Client: The target is a DUF2808 domain-containing protein from Cyanobacteriota.

Target sequence: MEDSVVRPLVKKASIGLLATGMAIASAIGFHLAPLRAQTTPGLTIFGGPENALDYTIDFNKPYSTNARYYLEVDGDRLVRDVISMEIAYPAEFVERLGRFDVDAIELREGDYRGRGEIPVADIIWDQENHVLEIYPEEPIPAGQNFVIVLSDVRNPRRFAIHYFNLSLMFQGGVIDQYVGTWPLEVAAE

Starting minibinder: QRTISARQLRKMAMQVIFAAEERGDDDDDFDEEVEEVMRDFSDEDREEFLRILRRFMRRRRRR

This is the structural model for those sequences.
């Protein structure tokens, strides 16, 4: 029988306190780091060759209401087990009438041809901050290739390249880690 | 007044859940850890964190 989420019985306070302190402090301090890197000369732009992630888009016409985005994540970027992921999309995607259907988002094992399902506990579309948050039911193992599948996407009205940035939270970590960018050629057909 | 974003609270909730499962915590040890995590939270942060925890635990249990 379960089980209260909260019950005041103290036994292992010192161990739990260490984990708690790290999570709180880091969550506040590092929110700005991914936003400032794009003015350096040379090879340090989002979506550069080292940071580019592979993708496939089906039904990719302007105004398509059934576009399907296969956003691949190379397992070599998973240095530890993954407990959550965030996709930051540009405001322009929504300004040009792009739309996601959070009920049609799923995770699959492997690449865009993969058949294995990765169960999802929750998906949250933070429209104010232009972020999709995806929470798997279990940690995704380090090294595992997986695909974020966005079905029933409404494409924007015109072709543009939209840079979708992927950040992961690793189990035991305290801050999101940027792991790559999909330079999506949206509405290209 | 909330000082921790809902996004950060969601990530903290998942870390707590998965860490407790890895350790094999019983319900009492889990509740204790949750209270320790919230020790310095504002009342608003506590309320939102507990809402998030219950939502995740409910969704995972129903599968």
């Amino acid at each position: 029988m379960e089980d209260s989420v909260v019950r005041p019985l103290v036994k292992k306070a010192s161990i739990g306190l260490l984990a708690t302190g790290m999570a709180i402090a880091s969550a506040i301090g590092f929110h700005l780091a991914p936003l400032r890197a794009q003015t350096t000369p040379g090879l340090t732009i989002f979506g550069g060759p080292e940071n580019a992630l592979d993708y496939t888009i089906d039904f990719n016409k302007p105004y398509s209401t059934n576009a399907r985005y296969y956003l691949e994540v190379d397992g070599d970027r998973l240095v530890r087990d993954v407990i959550s992921m965030e996709i930051a999309y540009p405001a322009e995607f929504v300004e040009r009438l792009g739309r996601f259907d959070v009920d049609a988002i799923e995770l699959r094992e492997g690449d865009y041809r993969g058949r294995g399902e990765i169960p999802v506990a929750d998906i949250i579309w933070d429209q104010e901050n232009h972020v999709l948050e995806i929470y798997p039911e279990e940690p995704i193992p380090a090294g595992q290739n997986f695909v974020i599948v966005l079905s029933d996407v409404r494409n924007p009205r015109r072709f543009a390249i939209h840079y979708f940035n992927l950040s992961l939270m690793f189990q035991g970590g305290v801050i999101d880690q940027y792991v790559g960018t999909w330079p999506l050629e949206v509405a290209a057909e | 007044q909330r000082t921790i974003s809902a996004r950060q609270l969601r990530k903290m909730a998942m870390q707590v859940i998965f860490a407790a499962e890895e350790r094999g915590d019983d319900d009492d040890d889990f509740d204790e850890e949750v209270e320790e995590v919230m020790r310095d939270f504002s009342d608003e942060d506590r309320e939102e964190f507990l809402r998030i925890l219950r939502r995740f635990m409910r969704r995972r249990r129903r599968r």

Consultant: Every structure and binding effect discussed here is a computed prediction, with no laboratory measurement behind it.

Client: In binder helix 1, R10 lies against target I124 and Y135 and salt-bridges E133. In helix 2, D29 grazes target K12. R10K/D29L: keep or toss, binding-wise?

Consultant: Toss; predicted binding worsens sharply. No reliable pose emerges. Lysine keeps the charge, so arginine's reach and flat head may matter, though D29L could contribute.

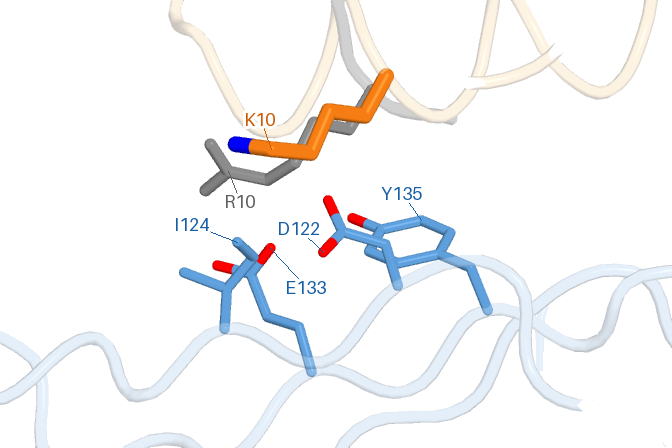
R10K, with the old side chain gray, the new one orange, and target D122, I124, E133 and Y135 blue. In every panel, a dashed line is a polar contact in that particular model; the description keeps to bonds found in a majority of the models.

Client: Consider R10Y/F30I, replacing that same arginine and a helix 2 residue without lasting target contact. Does it raise, lower, or preserve binding?

Consultant: It greatly lowers predicted binding, leaving the binder's placement uncertain. Tyrosine cannot form the salt bridge to target E133, a plausible cause, although F30I is not assessed alone.

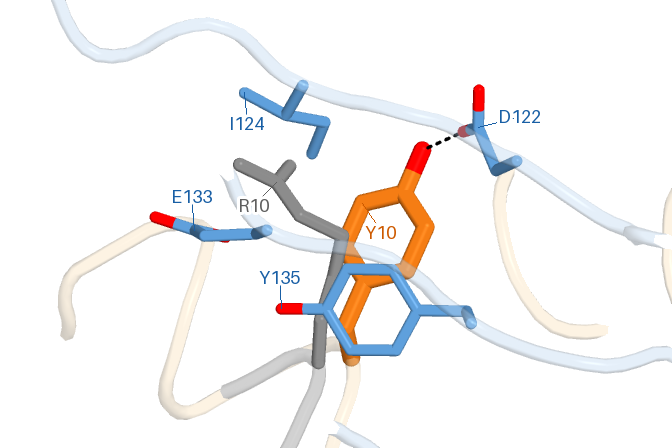
R10Y beside target D122, I124, E133 and Y135.

Client: Binder D28, in helix 2, has no stable partner, while terminal R63 rests on target E137. Does D28M/R63K make this a weaker binder?

Consultant: Yes, it is predicted to be weaker. The pose shifts, M28 brushes target K12, and binder R10 gains a hydrogen bond to target Y135. K63 leaves target E137, but either mutation could be responsible.

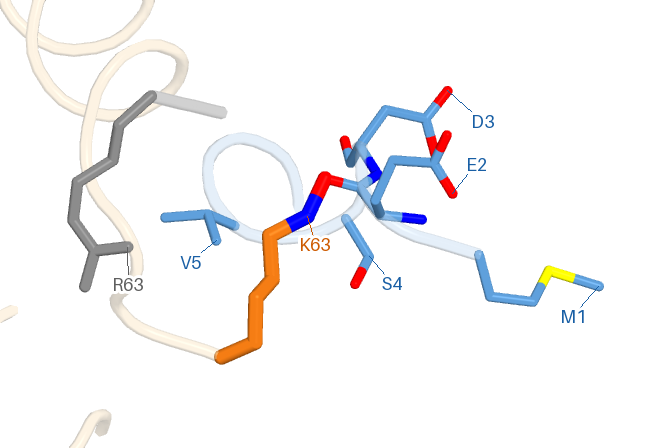
R63K with target residues M1 through V5, the old binder overlaid on the new pose.

Client: Helix 1's F18 nestles against target I83, E137, E138 and P139; helix 2's D31 holds no contact. Describe the change in predicted affinity from F18M/D31Y.

Consultant: Predicted affinity falls steeply, with no dependable pose. Flexible methionine may cover that patch less well than a rigid aromatic ring, though D31Y's share is unknown.

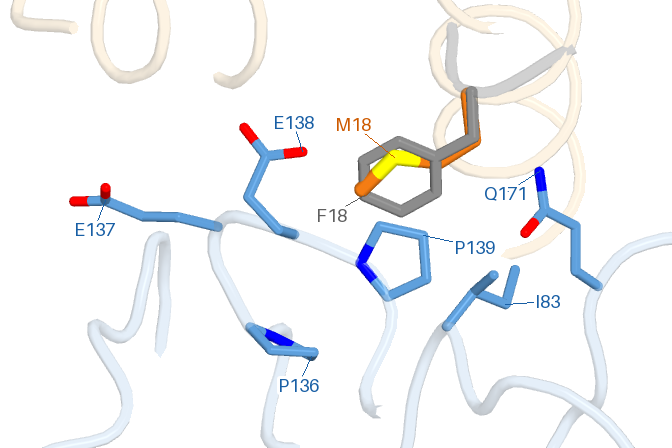
F18M overlaid on the earlier pose, near target I83, E137, E138 and P139.

Client: M14, in helix 1, leans on target Y135. Could M14V/D31W give the binder a tighter hold?

Consultant: No, the modelled hold is looser. V14 meets target I83 and Y135, and W31 meets target K11. However, the binder shifts, and its Q15 trades contacts with target F170 and Q171 for M169, while its R7 leaves target E133. Those losses may outweigh the gains.

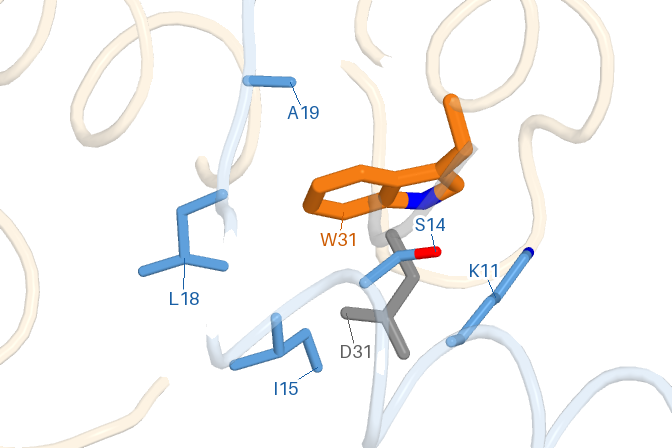
D31W near target K11, S14 and L18, the old binder overlaid on the new pose.

Client: In helix 3, R59 pairs with target D122 and R60 with target E138. They also hydrogen-bond to the target backbone at A121 and E137, respectively. In the computational model, does R59H/R60Y tighten or loosen the complex?

Consultant: It loosens it severely, and no trustworthy pose remains. Tyrosine and mostly neutral histidine probably suit these acidic residues poorly, but their effects cannot be separated.

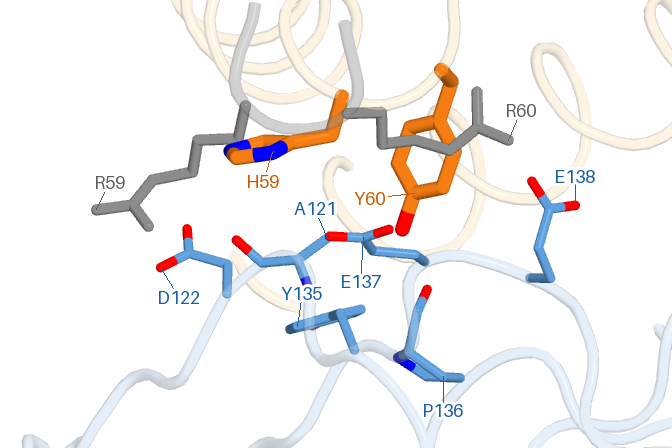
R59H/R60Y overlaid on the earlier pose, near target A121, D122, E137 and E138.

Client: Neither binder D28 nor R61, in the tail, steadily touches the target. D28E/R61G: keep or toss?

Consultant: Either; predicted binding is about the same, so the starting design remains the template. Both positions stay unengaged, which may explain why. The pose shifts, adding a backbone hydrogen bond between binder F18 and target Q171 without evident benefit.

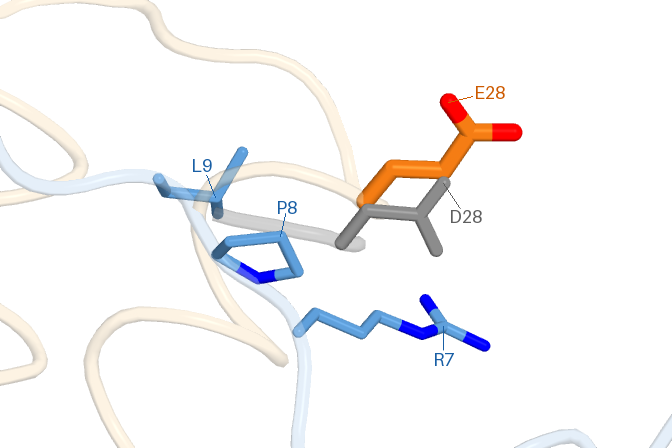
D28E beside target R7, P8 and L9.

Client: In helix 1, Q8 has no regular partner, while K11 lies on target M169 and salt-bridges E86 and D176. Consider Q8T/K11G. Does it raise, lower, or preserve binding?

Consultant: It raises predicted binding, and this mutant becomes the template. T8 settles against target V174, while G11 only skims target I83, Y135 and M169. Binder R7 gains hydrogen bonds to target S84 and Y135 and a salt bridge to D176. Removing lysine may make room for that arginine, though threonine's packing could also help.

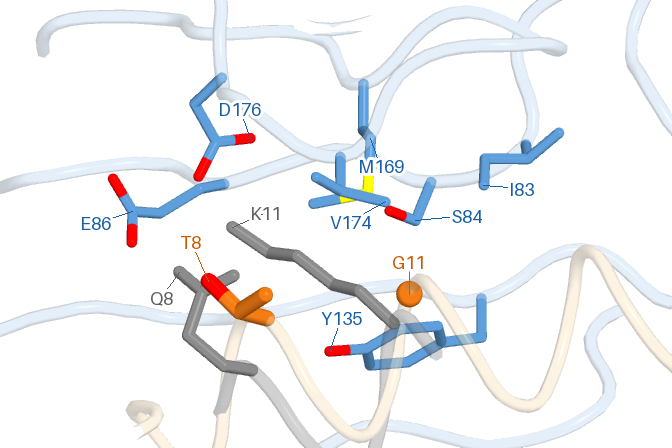
Q8T/K11G among target S84, E86, Y135, M169, V174 and D176.

Client: Binder F18 still covers the target patch around I83, and helix 3's R55 salt-bridges target D122. Does F18L/R55E make the template a weaker binder?

Consultant: Yes, far weaker in the prediction. L18 keeps target I83 and P139 but loses E137 and E138, and binder E55 has no salt bridge. Reduced coverage and a reversed charge near target D122 could both hurt.

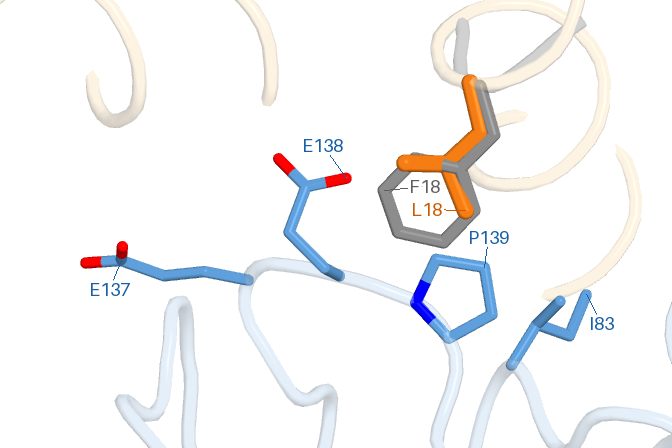
F18L against target I83, E137, E138 and P139, the old binder overlaid on the new pose.

Client: Helix 1's R7 now engages target S84, E133, Y135 and D176. Describe the change in predicted affinity from R7I/F18L.

Consultant: Predicted affinity drops heavily. I7 scarcely reaches target E86, E133 and D176, and binder L18 again covers less. Binder R10 moves from target Y135 toward D126, and binder T8 leaves target V174. Isoleucine cannot reproduce arginine's polar bonds, which probably compounds the loss of the ring.

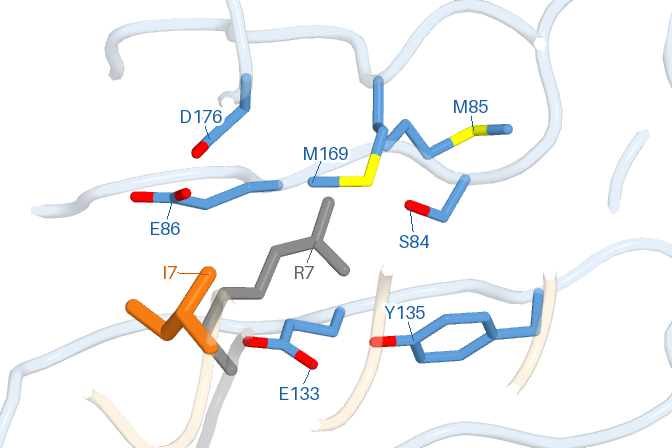
R7I among target S84, E86, E133, Y135 and D176.

Client: Helix 1's Q15 touches target I83, Q171 and G172 and hydrogen-bonds to the backbone of F170, G172 and G173. Helix 2's E33 rests on target L18. Could Q15E/E33A give a tighter hold?

Consultant: Yes, a tighter hold is predicted, making this mutant the template. In a shifted pose, E15 retains target I83 and Q171 and the bonds to G172 and G173. The F170 bond disappears, consistent with glutamate lacking glutamine's hydrogen-bond donor, and binder A33 disengages. These contacts do not explain the gain, and neither mutation can be credited alone.

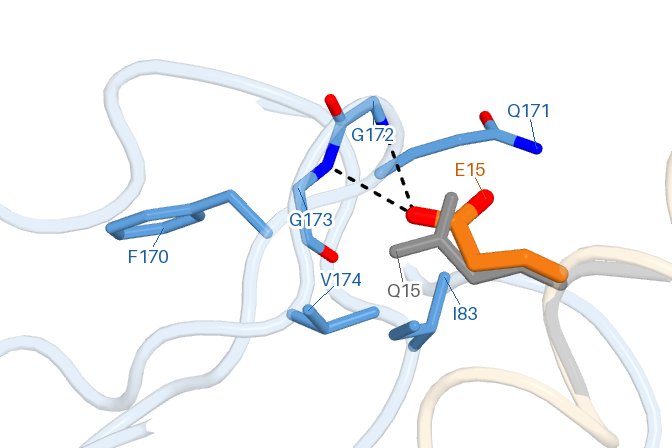
Q15E beside target I83 and F170 through V174, the old binder overlaid on the new pose.

Client: Binder F18 retains its usual patch, and helix 2's E35 grazes target V6. In the model, does F18Y/E35D tighten or loosen the complex?

Consultant: It loosens the modelled complex. Y18 preserves the ring's contacts and adds a hydrogen bond to the target backbone at P136, while binder D35 loses touch. The contacts offer no clear cause; perhaps taking the hydroxyl out of water costs more than its bond returns.

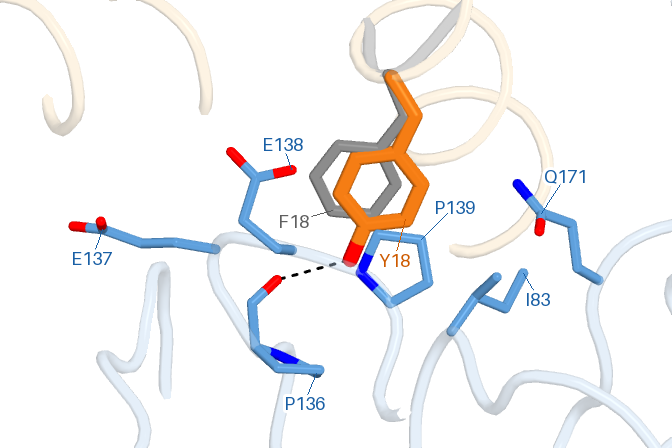
F18Y near target I83 and P136 through P139, the old binder overlaid on the new pose.

Client: At the template's two ends, neither R2 nor R63 now holds on to the target. R2N/R63V: keep or toss?

Consultant: Either; expected binding is essentially unaffected, and the template stays. Neither replacement finds a partner, suggesting these ends contribute little in this template.

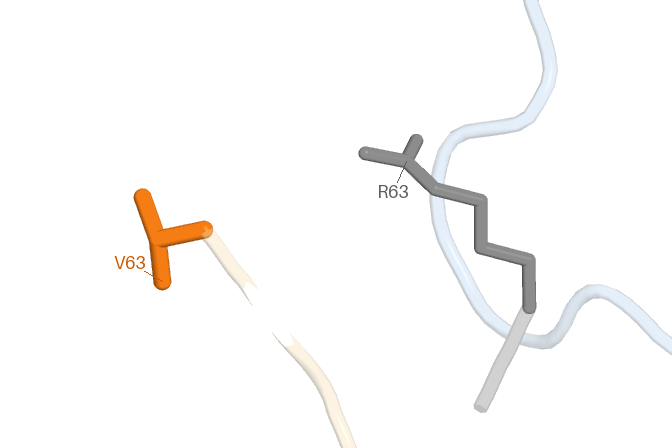
R63V, the old binder overlaid on the new pose, with no target residue near enough to draw.

Client: Binder R7 salt-bridges target E86 and D176, hydrogen-bonds to S84 and Y135, and lies against E133 and M169. R62, in the binder's tail, is unengaged. Consider R7T/R62V. Does it raise, lower, or preserve binding?

Consultant: It lowers predicted binding drastically, leaving no convincing pose. R7T is the likelier cause: like isoleucine, threonine lacks the length and charge to link those acidic residues.

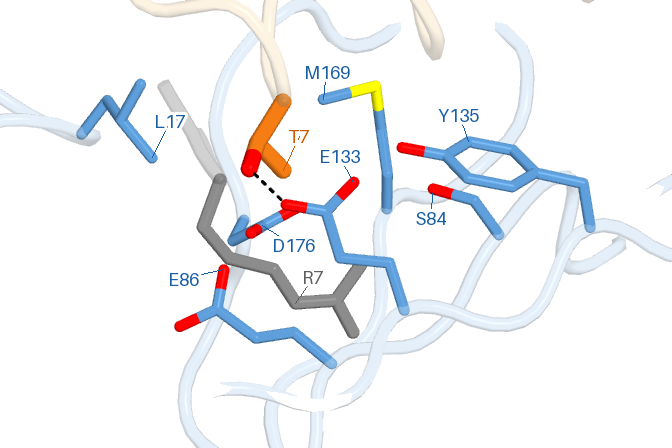
R7T among target S84, E86, Y135, M169 and D176.

Client: Binder T8 sits against target V174, while helix 3's D43 lacks a lasting contact. Does T8V/D43V weaken the binder?

Consultant: No, computed binding is roughly unchanged, and the template stands. V8 still meets target V174, and binder V43 stays free. Valine resembles threonine in shape, so the hydroxyl seems dispensable.

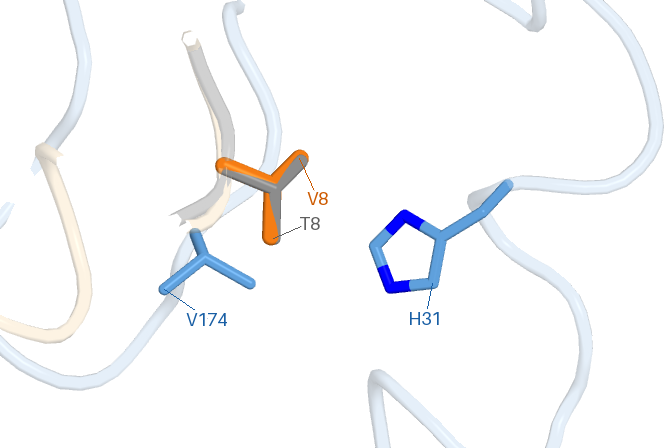
T8V near target H31 and V174, the old binder overlaid on the new pose.

Client: Helix 1's E22 has no consistent partner, and binder E35 only brushes target V6. Describe the change in predicted affinity from E22D/E35N.

Consultant: Predicted affinity holds about steady, so the template is retained. Neither new residue engages the target, and both positions appear peripheral.

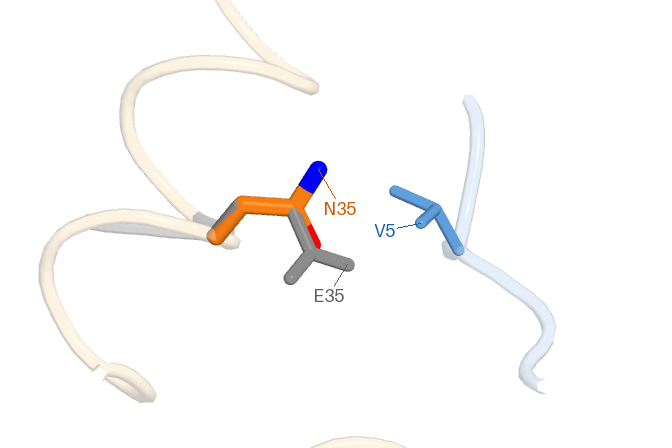
E35N near target V5, the old binder overlaid on the new pose.

Client: Binder F18 spans target I83, E137, E138 and P139, while binder R63 remains free. Could F18S/R63M give a tighter hold?

Consultant: No, the predicted hold is much looser. S18 keeps only target P139 and adds a hydrogen bond to Q171. Binder M14 reaches target I83, and binder M63 grazes target E137. These additions apparently cannot replace the ring's broad nonpolar surface.

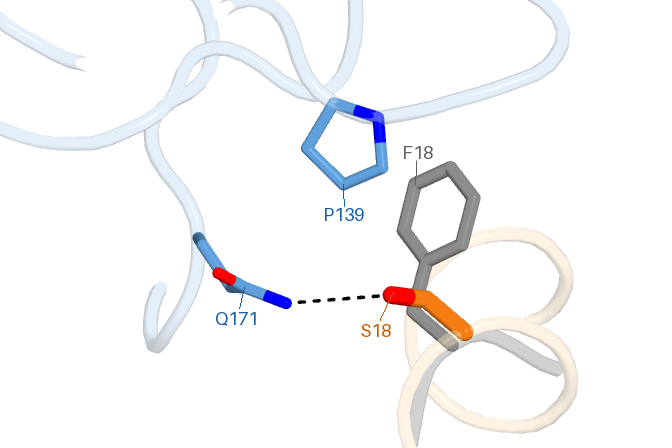
F18S beside target P139 and Q171, the old binder overlaid on the new pose.

Client: Which design comes out best overall?

Consultant: The one carrying Q8T/K11G/Q15E/E33A. It is predicted to bind far better than the start, with a confidently modelled interface.

Final sequence: QRTISARTLRGMAMEVIFAAEERGDDDDDFDEAVEEVMRDFSDEDREEFLRILRRFMRRRRRR

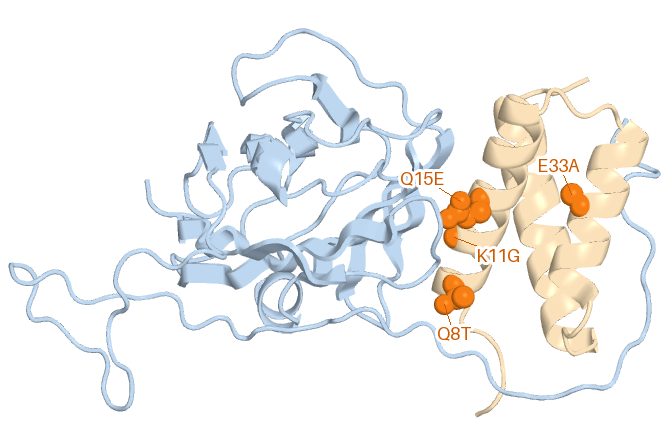
The whole final complex, target pale blue and binder pale orange, with side chains that differ from the start as orange spheres.

Client: What does this target want from a binder?

Consultant: The predictions favor arginines facing acidic residues, alongside closely fitted nonpolar contacts. Because mutations come in pairs, individual preferences are inferences.

On helix 1, they favor R7 linking target E86 and D176, R10 pairing with target E133, and M14 against target Y135. Position 18 prefers phenylalanine over target I83 and P139. Threonine or valine at 8 suits target V174, accompanied by glycine at 11, which may leave room for binder R7. Glutamate at 15, introduced with alanine at 33, accepts hydrogen bonds from the target loop at G172 and G173.

On helix 3, they favor R55 and R59 at target D122 and R60 at target E138. Binder F56 also rests on target D122 and Y135, though no mutant probes it.

Avoid replacing those interface arginines, even with lysine at 10, and avoid removing F18's ring or adding a hydroxyl to it. Unengaged terminal positions are more forgiving, and an extra hydrogen bond does not by itself promise better predicted binding.